Fitting an antibody to the charged and aromatic face of a DUF1801 protein

The chemical problem at this site was one of mixed character. The target, a DUF1801 domain-containing protein from Actinomycetota, presented strands and loops where arginines, lysines and acids lay among tyrosines. A binder had to cover the greasy parts without leaving charges or hydrogen-bonding groups stranded away from water.

The target sequence was: MDFIERLDEPQRTEIRRVHDLITTVAPDLEVEAGEKIIGYGPYHYRYASGREGDAHLIGLAPRKGSISLYVSCTKDGAYLAESYVDRLPKASIGKSCVRFKRTSDLDLAILRELIAEAARLGPPYVATP

The starting antibody Fv was: VH: DVQLVESGGGLVQPGGSRKLSCAASGFTFSKYDMHWVRQAPEKGLEWVAYISKDGDFIYYADTVKGRFTISRDNPKNTLFLQMTSLRSEDTAMYYCAREEPPSVNQGYYMNVWGAGTTVTVSS VL: DIQLTQSPASLAVSLGQRVTISCRASESDKFFGDSSMQWYQQKPGQPPKLLIYAADILESGVPARFSGSGSGTDFSLNIHPVEEDDIAMYFCQQINIKYTTFGGGTKLEIK

Folding the sequences together gives this model.
Amino acid sequence: MDFIERLDEPQRTEIRRVHDLITTVAPDLEVEAGEKIIGYGPYHYRYASGREGDAHLIGLAPRKGSISLYVSCTKDGAYLAESYVDRLPKASIGKSCVRFKRTSDLDLAILRELIAEAARLGPPYVATP
Amino acid sequence: DVQLVESGGGLVQPGGSRKLSCAASGFTFSKYDMHWVRQAPEKGLEWVAYISKDGDFIYYADTVKGRFTISRDNPKNTLFLQMTSLRSEDTAMYYCAREEPPSVNQGYYMNVWGAGTTVTVSS
Amino acid sequence: DIQLTQSPASLAVSLGQRVTISCRASESDKFFGDSSMQWYQQKPGQPPKLLIYAADILESGVPARFSGSGSGTDFSLNIHPVEEDDIAMYFCQQINIKYTTFGGGTKLEIK
Repeated sequence: MDFIERLDEPQRTEIRRVHDLITTVAPDLEVEAGEKIIGYGPYHYRYASGREGDAHLIGLAPRKGSISLYVSCTKDGAYLAESYVDRLPKASIGKSCVRFKRTSDLDLAILRELIAEAARLGPPYVATP
Repeated sequence: DVQLVESGGGLVQPGGSRKLSCAASGFTFSKYDMHWVRQAPEKGLEWVAYISKDGDFIYYADTVKGRFTISRDNPKNTLFLQMTSLRSEDTAMYYCAREEPPSVNQGYYMNVWGAGTTVTVSS
Repeated sequence: DIQLTQSPASLAVSLGQRVTISCRASESDKFFGDSSMQWYQQKPGQPPKLLIYAADILESGVPARFSGSGSGTDFSLNIHPVEEDDIAMYFCQQINIKYTTFGGGTKLEIK
């Protein structure tokens, strides 16, 4: 994929590793590369406030000095990603974003579990507040 | 050319009324949520109002609620701000701004701005 | 009510130096989290221009010497190296699902 091949090392290797994990775990998610982010599983959302737009179930973005993995899913009224705070202690997790510096900081089996659960849950129902 | 052009500013007495217009061109106006943002002389930016692309959802800053009305005419590519009961603290440059909805789990932001029109409330 | 405290209110630096502008929110946004924070530049006599959205994403056409960072309630805009074209006011913005708030602004000057 041209997006990944244009990255400088070490991010190219790190992003490719996470990309391959996502596509292996969730092969049915459509992949859409944007300018600065790779999206997986496009969907349309609309909040009860009337705000709406397009999103992806999972997003993967190289950042300056870090990697951002976005997971849109909610489970039991909370962001799925936040339920992984204790199991991904070297990641900074806020709402839908899992931010980390390098894949060696993570237990990739736990990251695989997060991705698999996101794929199973599908896009969140966004009709609140 | 994506462009927003405000008009309708000017000098007005306290308690007066004024209707601002924002003409949009170079994009499909009806696909975008819109905002008014103002800036008092030598001061910062203050968000004023929001209207959804279809006009069904509208929100105001507390400072203008009940006095200002945002509206849009999509066939004419025009955004409006009807201001009433004007006060000296409403003196500002008024900008219209186009909202870009997020593409991947991101918030919204304002990536197209007009040059502004000045409203001066003075006795 | 969300309040944004932007610091410093003004600063002057030499060309080529690093500038860090801080924006502290009174609370994190429950809907957009860290993606609720944007940064705008306003040059004298011009309307605002978007620099950074979603805390750390650079808008198209914005030079790479600008960057954003932060999480929770503490966010920063970084400029390195500072160039003469960067003389401007800088504003952070936090969004909510219904309304939004701007920071008080930071004036950047070149010595």

Numbering runs sequentially along each chain. Antibody residues carry VH or VL, and unlabelled residues belong to the target. All structures and binding changes here came from computer prediction, and none was measured. Each trial was built on, and compared with, the best design so far, called the reference.

Trial 1 was VH F57V + VL I57W. The phenylalanine had rested on S49 and G50, the isoleucine on R63. What was modeled here appeared to leave binding about the same, so the reference stayed. Tryptophan spread over K36, I37, A61, R63 and Y70, hydrogen bonding to Y70, while valine kept only G50. A gain may have offset a loss, or neither mattered much.

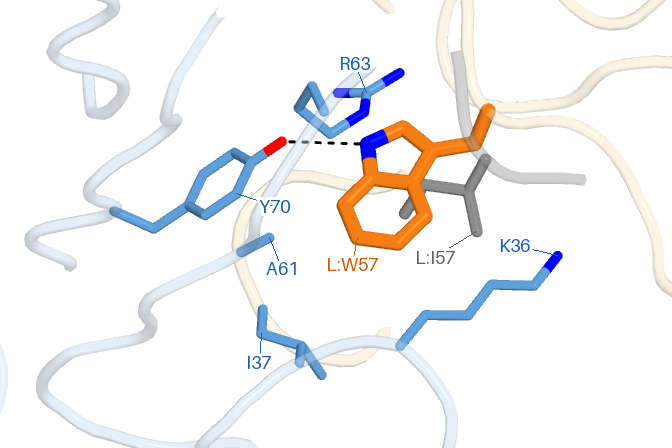
VL I57W beside K36, I37, A61, R63 and Y70, with the old side chain gray, the new one orange and target residues blue. Here and below, any dashes link polar atoms that lie close in one sampled model; some don't hold up in repeat predictions, and the text doesn't count them.

Trial 2 was VH F57R + VH Y108T + VL D29T. Besides the ring over S49 and G50, this replaced a tyrosine that lay against R51 and hydrogen bonded to it, and an aspartate that grazed K95. The variant showed poorer predicted binding, with no reliable placement on the target. Losing two aromatic surfaces was a plausible cause.

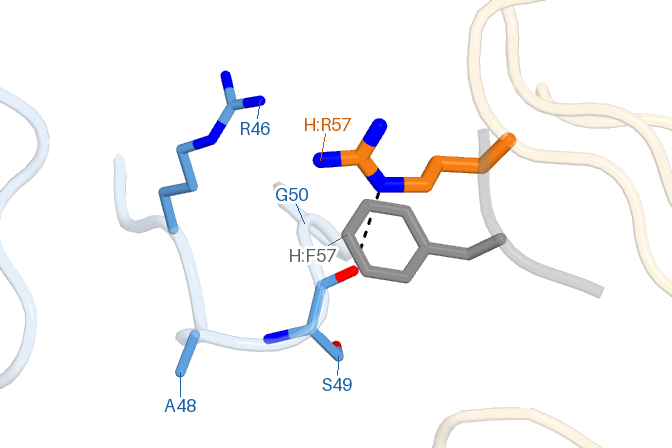
VH F57R with target R46, A48, S49 and G50.

Trial 3, VH S103Y + VH Y108Q + VL S35A, changed that tyrosine again, along with serines that brushed D54, A55 and H56 (VH) and Y70 (VL). Bearing these substitutions, the binder was predicted to bind less strongly. Its position was uncertain, but glutamine presumably could not supply a ring's broad face to R51.

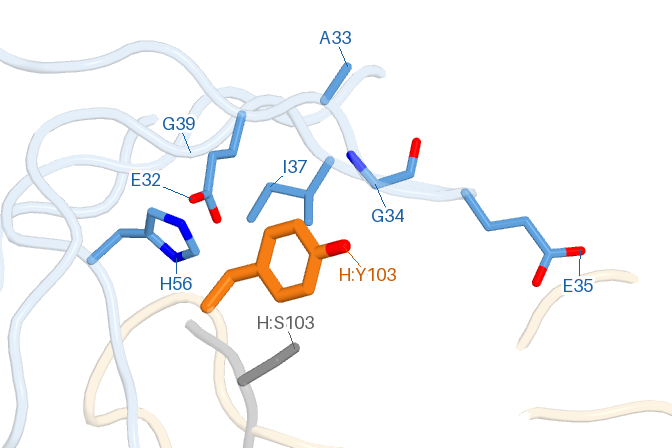
VH S103Y with nearby target residues including E35, I37 and H56.

Trial 4 was VH E99Y + VL I57D. The glutamate had formed a salt bridge with R51, and the isoleucine had leaned on R63. As modeled, the pair appeared to impair binding severely, leaving no dependable geometry. Aspartate might seem suited to an arginine neighbour, but the likely cost was a lost nonpolar contact there and a lost countercharge at R51.

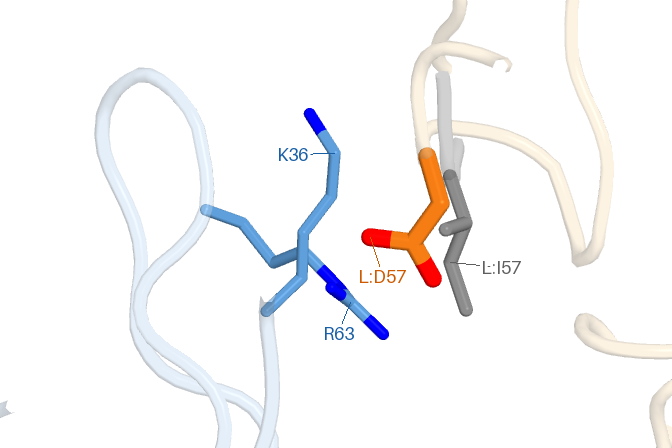
VL I57D near K36 and R63, with the variant laid onto the earlier design's pose.

Trial 5, VH K53S + VL L58M, replaced a lysine paired with E52 and a leucine at the edge of K36. The variant showed poorer predicted binding and did not dock convincingly. Since methionine resembles leucine, suspicion fell on the missing lysine.

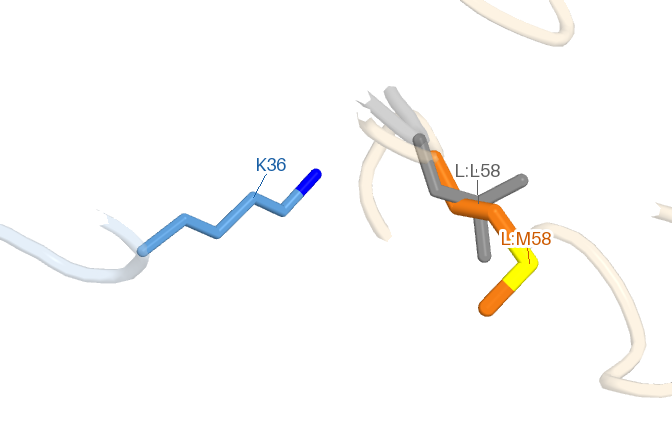
VL L58M next to target K36.

Trial 6 was VH P102D + VL I97Y. The proline had just reached Y45 and D54. The isoleucine had contacted Y47 and R51, its backbone hydrogen bonding to R51. Bearing these substitutions, the binder was expected to bind far less strongly. No trustworthy complex emerged. Aspartate may have repelled D54 or loosened CDR-H3, and tyrosine may have been too bulky.

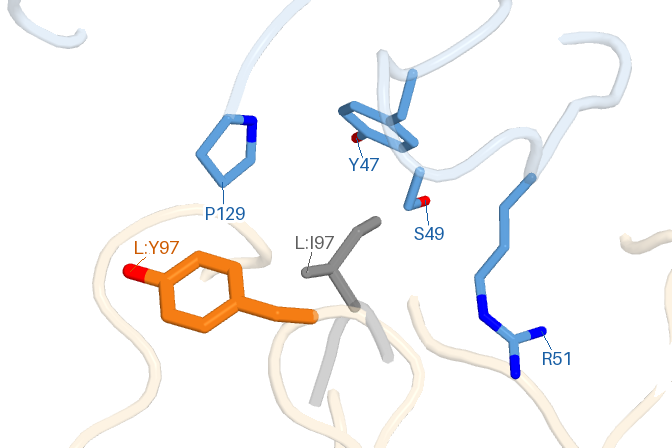
VL I97Y near Y47, S49, R51 and P129, superimposed on the earlier design's pose.

Trial 7 was VH P102E + VH V104P + VL F31I. Beyond the same proline, it altered a valine against I37 and H56, and a phenylalanine that met P129 and bonded to Y79 through its backbone. The modeled combination appeared to impair binding greatly, and its placement was unreliable. Moving a proline within CDR-H3 could have reshaped the loop.

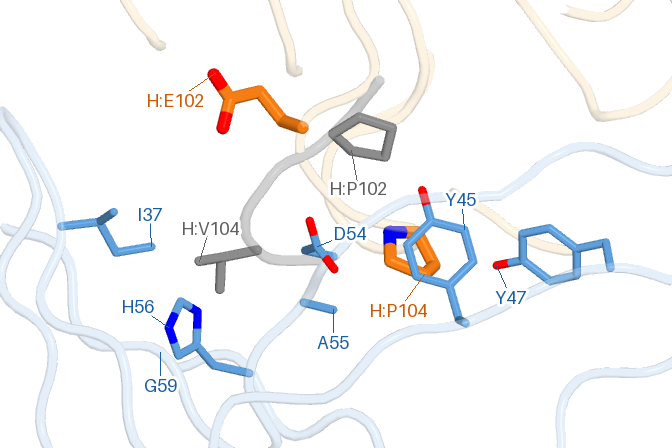
VH V104P + VH P102E near I37, Y45, D54 and H56, overlaid on the earlier design's pose.

Trial 8, VH S103K + VL F31Q, revisited the serine near H56 and the phenylalanine on P129. The variant showed better predicted binding and became the reference. Glutamine lay against Y47 and hydrogen bonded to it, keeping the backbone bond to Y79. VH K103 bonded to H56 through its backbone, which suggested better loop seating more than a charge effect. VH V104 gained Y70, although VL I97 lost packing against Y47 and R51.

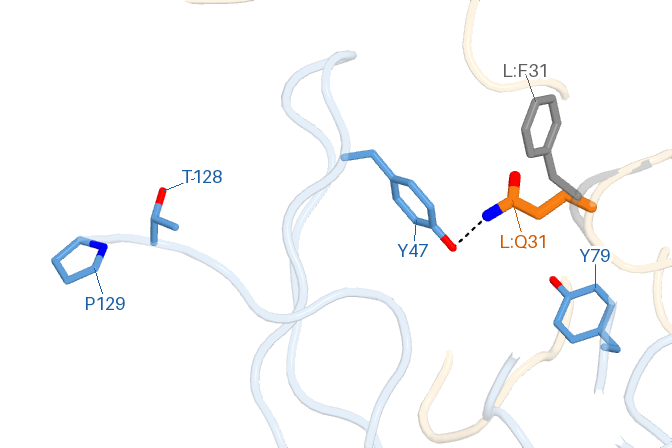
VL F31Q with target Y47, Y79, T128 and P129.

Trial 9 was VH D33E + VH Y50N + VH Y108N. All three old residues bordered R51, the aspartate faintly and the tyrosines closely. Bearing these substitutions, the binder was predicted to bind much less strongly, with no settled position. Small amides probably could not replace two rings around the arginine's flat, charged head.

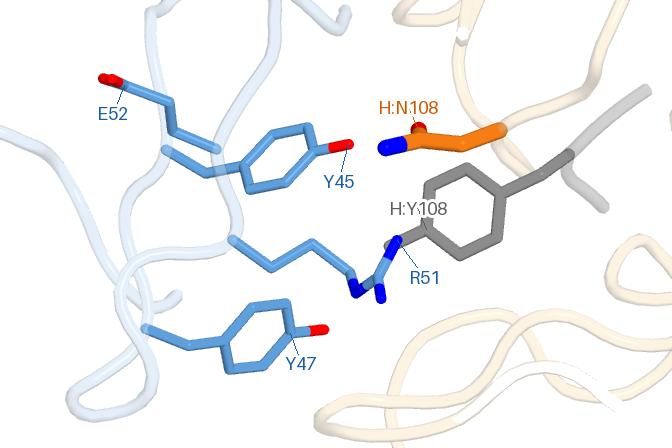
VH Y108N with target Y45, Y47, R51 and E52.

Trial 10 was VH Y59F + VH Q106I + VH Y108F. The first tyrosine had hydrogen bonded to the S49 backbone, the glutamine had skimmed I37, R63 and Y70, and the second tyrosine had lain on R51. What was modeled appeared to enhance binding, and all three were carried forward. VH F59 now rested on S49, VH I106 on Y70, and VH F108 on both Y47 and R51. Nearby, VH N105 and VL Q31 added hydrogen bonds to Y47 and Y79, respectively. Shedding polar groups while keeping the rings plausibly let the surfaces fit more closely.

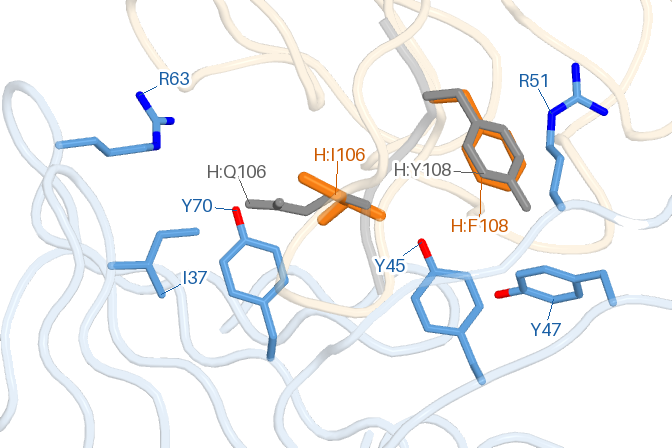
VH Y108F + VH Q106I with target I37, Y45, Y47, R51, R63 and Y70.

Trial 11 was VH N105P + VL I97L + VL T100V. The asparagine had hydrogen bonded to Y47 and Y79 and contacted S72 and S96. The isoleucine had touched Y47 and S49 and bonded to R51 through its backbone, while the threonine had no steady partner. The variant showed better predicted binding and became the reference. Proline gave up both tyrosine bonds but kept S72 and S96, including a backbone bond to S96. Leucine stayed on Y47 and added a backbone bond to S49, and valine remained out of contact. A stiffer CDR-H3 or a better seated CDR-L3 may have repaid the lost bonds.

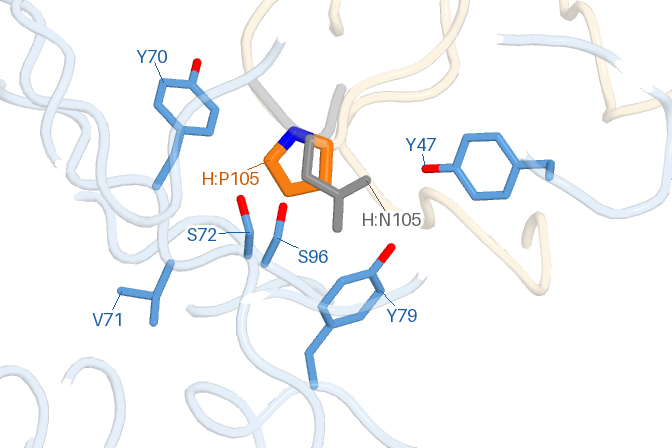
VH N105P with target Y47, Y70, V71, S72, Y79 and S96.

Trial 12, VL Y53K + VL D56L + VL I57T, changed a framework tyrosine grazing K36, an aspartate paired with R99, and the isoleucine on R63. Bearing these substitutions, the binder was predicted to bind far less strongly. Leucine touched R63 and R99, threonine met K36 and hydrogen bonded to R63, and lysine found no partner. VH V104 also lost I37. The new contacts probably could not make up for removing an acid and adding a base beside this positive patch.

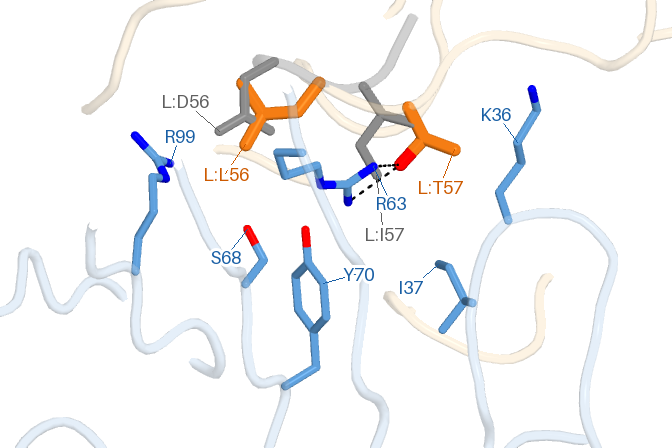
VL D56L + VL I57T with nearby target residues including K36, R63 and R99.

Trial 13 was VH F59Y + VH F108Y + VL S35G. The phenylalanines had covered S49 (VH F59) and Y47 and R51 (VH F108), and the serine had lightly touched Y70, C97 and R99. The modeled changes appeared to impair binding. VH Y59 regained its bond to the S49 backbone, but VH Y108 lost Y47 and glycine made no steady contact. This supported phenylalanine at one or both positions, though the glycine clouded the comparison.

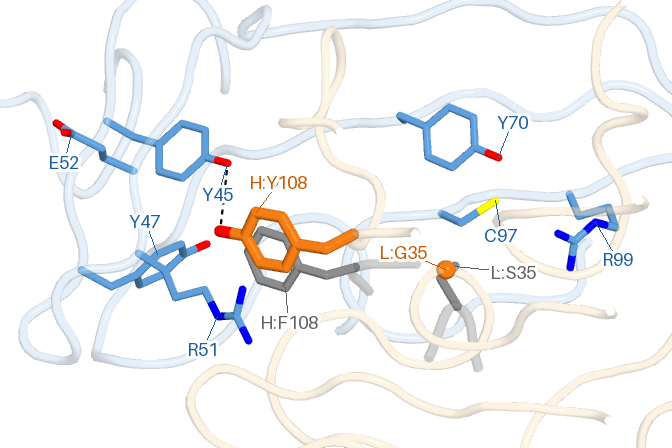
VH F108Y + VL S35G with nearby target residues including Y47, R51, Y70 and R99.

Trial 14, VH Y50S + VH F108I + VL E59Y, replaced both rings on R51 and a glutamate at the fringe of K36. The variant showed much poorer predicted binding. Isoleucine scarcely reached R51, the other new residues had no steady partners, and VH F59 slipped off S49. Hydrophobicity alone seemed a poor substitute for an aromatic face.

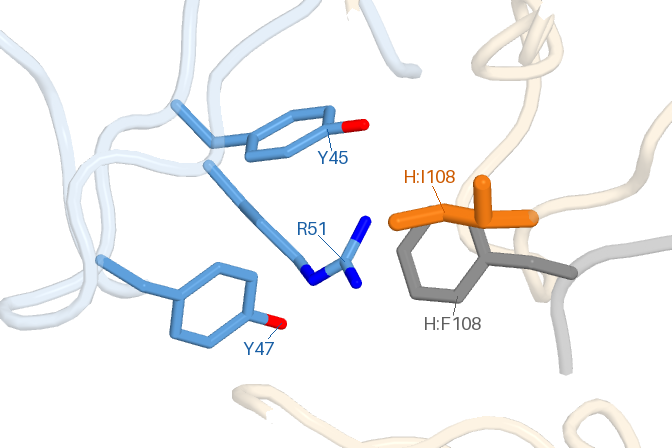
VH F108I with target Y45, Y47 and R51.

Trial 15 was VH K53D + VH F57K + VL S60W. The lysine had hydrogen bonded to the E52 backbone, the phenylalanine had covered S49 and G50, and the serine had bonded to E35. Bearing these substitutions, the binder was expected to bind far less strongly. Aspartate lost contact, perhaps repelled by E52, the new lysine kept only G50, and tryptophan merely brushed K36. R51 gained contacts with VH D33, VH Y50 and VH F59 but lost its bond to VL L97, so the rearrangement apparently did not compensate.

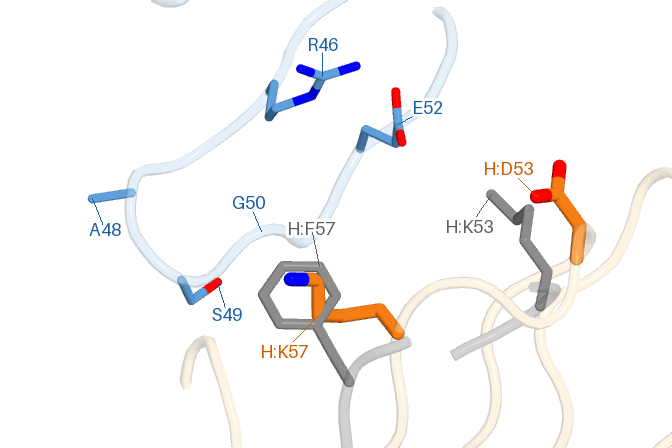
VH F57K + VH K53D with target R46, A48, S49, G50 and E52.

Trial 16 was VH Y50M + VH P102R + VH P105A. The tyrosine had flanked R51, while the prolines had made backbone bonds to Y45 and S96, respectively. The modeled set appeared to impair binding severely and gave no credible placement. Removing both prolines may have freed CDR-H3 from a useful shape, just as R51 lost a ring.

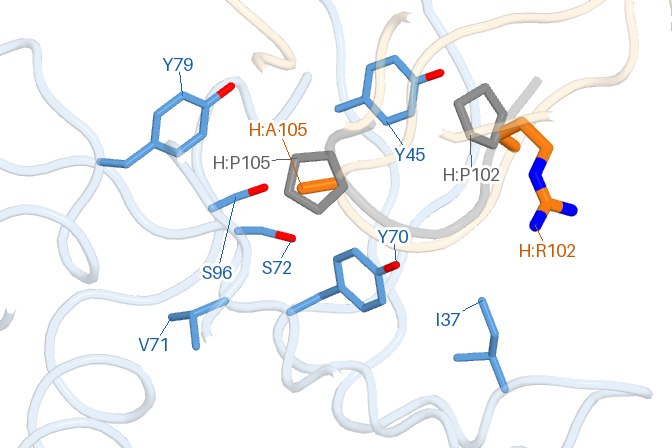
VH P105A + VH P102R with nearby target residues including Y45, S72 and S96.

Trial 17, VL G33Q + VL Y53Q + VL D56S, replaced a glycine near K95, the tyrosine near K36, and the aspartate paired with R99. The variant showed far poorer predicted binding, without a dependable pose. The lost salt bridge was a likely contributor, although here, as in trial 12, VL Y53 changed too.

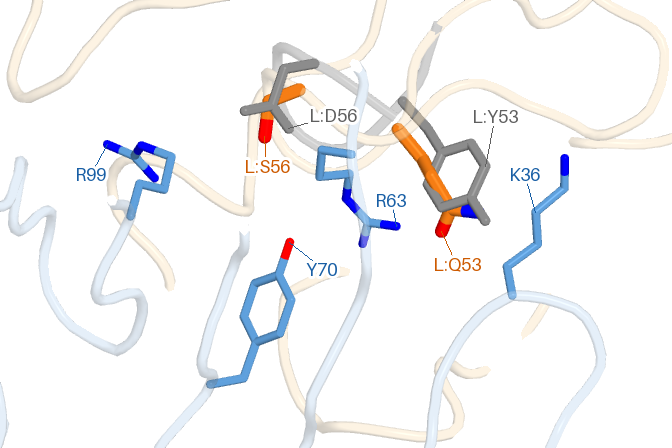
VL D56S + VL Y53Q with target K36, R63, Y70 and R99.

The best design overall came from trial 11. It carried VH Y59F + VH S103K + VH N105P + VH Q106I + VH Y108F and VL F31Q + VL I97L + VL T100V. Its predicted binding was far better than the start's, with moderate confidence in the interface.

Its sequence was: VH: DVQLVESGGGLVQPGGSRKLSCAASGFTFSKYDMHWVRQAPEKGLEWVAYISKDGDFIFYADTVKGRFTISRDNPKNTLFLQMTSLRSEDTAMYYCAREEPPKVPIGFYMNVWGAGTTVTVSS VL: DIQLTQSPASLAVSLGQRVTISCRASESDKQFGDSSMQWYQQKPGQPPKLLIYAADILESGVPARFSGSGSGTDFSLNIHPVEEDDIAMYFCQQINLKYVTFGGGTKLEIK

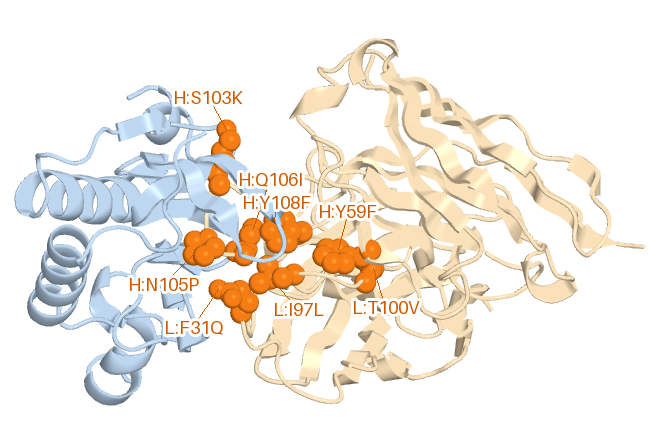
The final complex, with the target pale blue, the binder pale orange and side chains that differ from the start as orange spheres.

Because substitutions always came in groups, the lessons were inferences. Above all, the predictions favored enclosing R51 with aromatic rings at VH 50 and VH 108 and an acid at VH 99. They favored phenylalanines at VH 59 and VH 108, leucine at VL 97 against Y47, and glutamine at VL 31 to hydrogen bond among the target's tyrosines. In CDR-H3, the preferred design had prolines at VH 102 and VH 105, lysine at VH 103 seated on H56, and branched hydrophobic residues at VH 104 and VH 106 over I37 and Y70.

Toward the edges, the predictions favored aspartate at VL 56 for R99, a sizeable nonpolar residue at VL 57 for R63, lysine at VH 53 near E52, and serine at VL 60 for E35. They argued against stripping rings from R51, removing those charged partners, putting a charge at VH 57 or VH 102, and trusting a new contact to pay for whatever it displaced.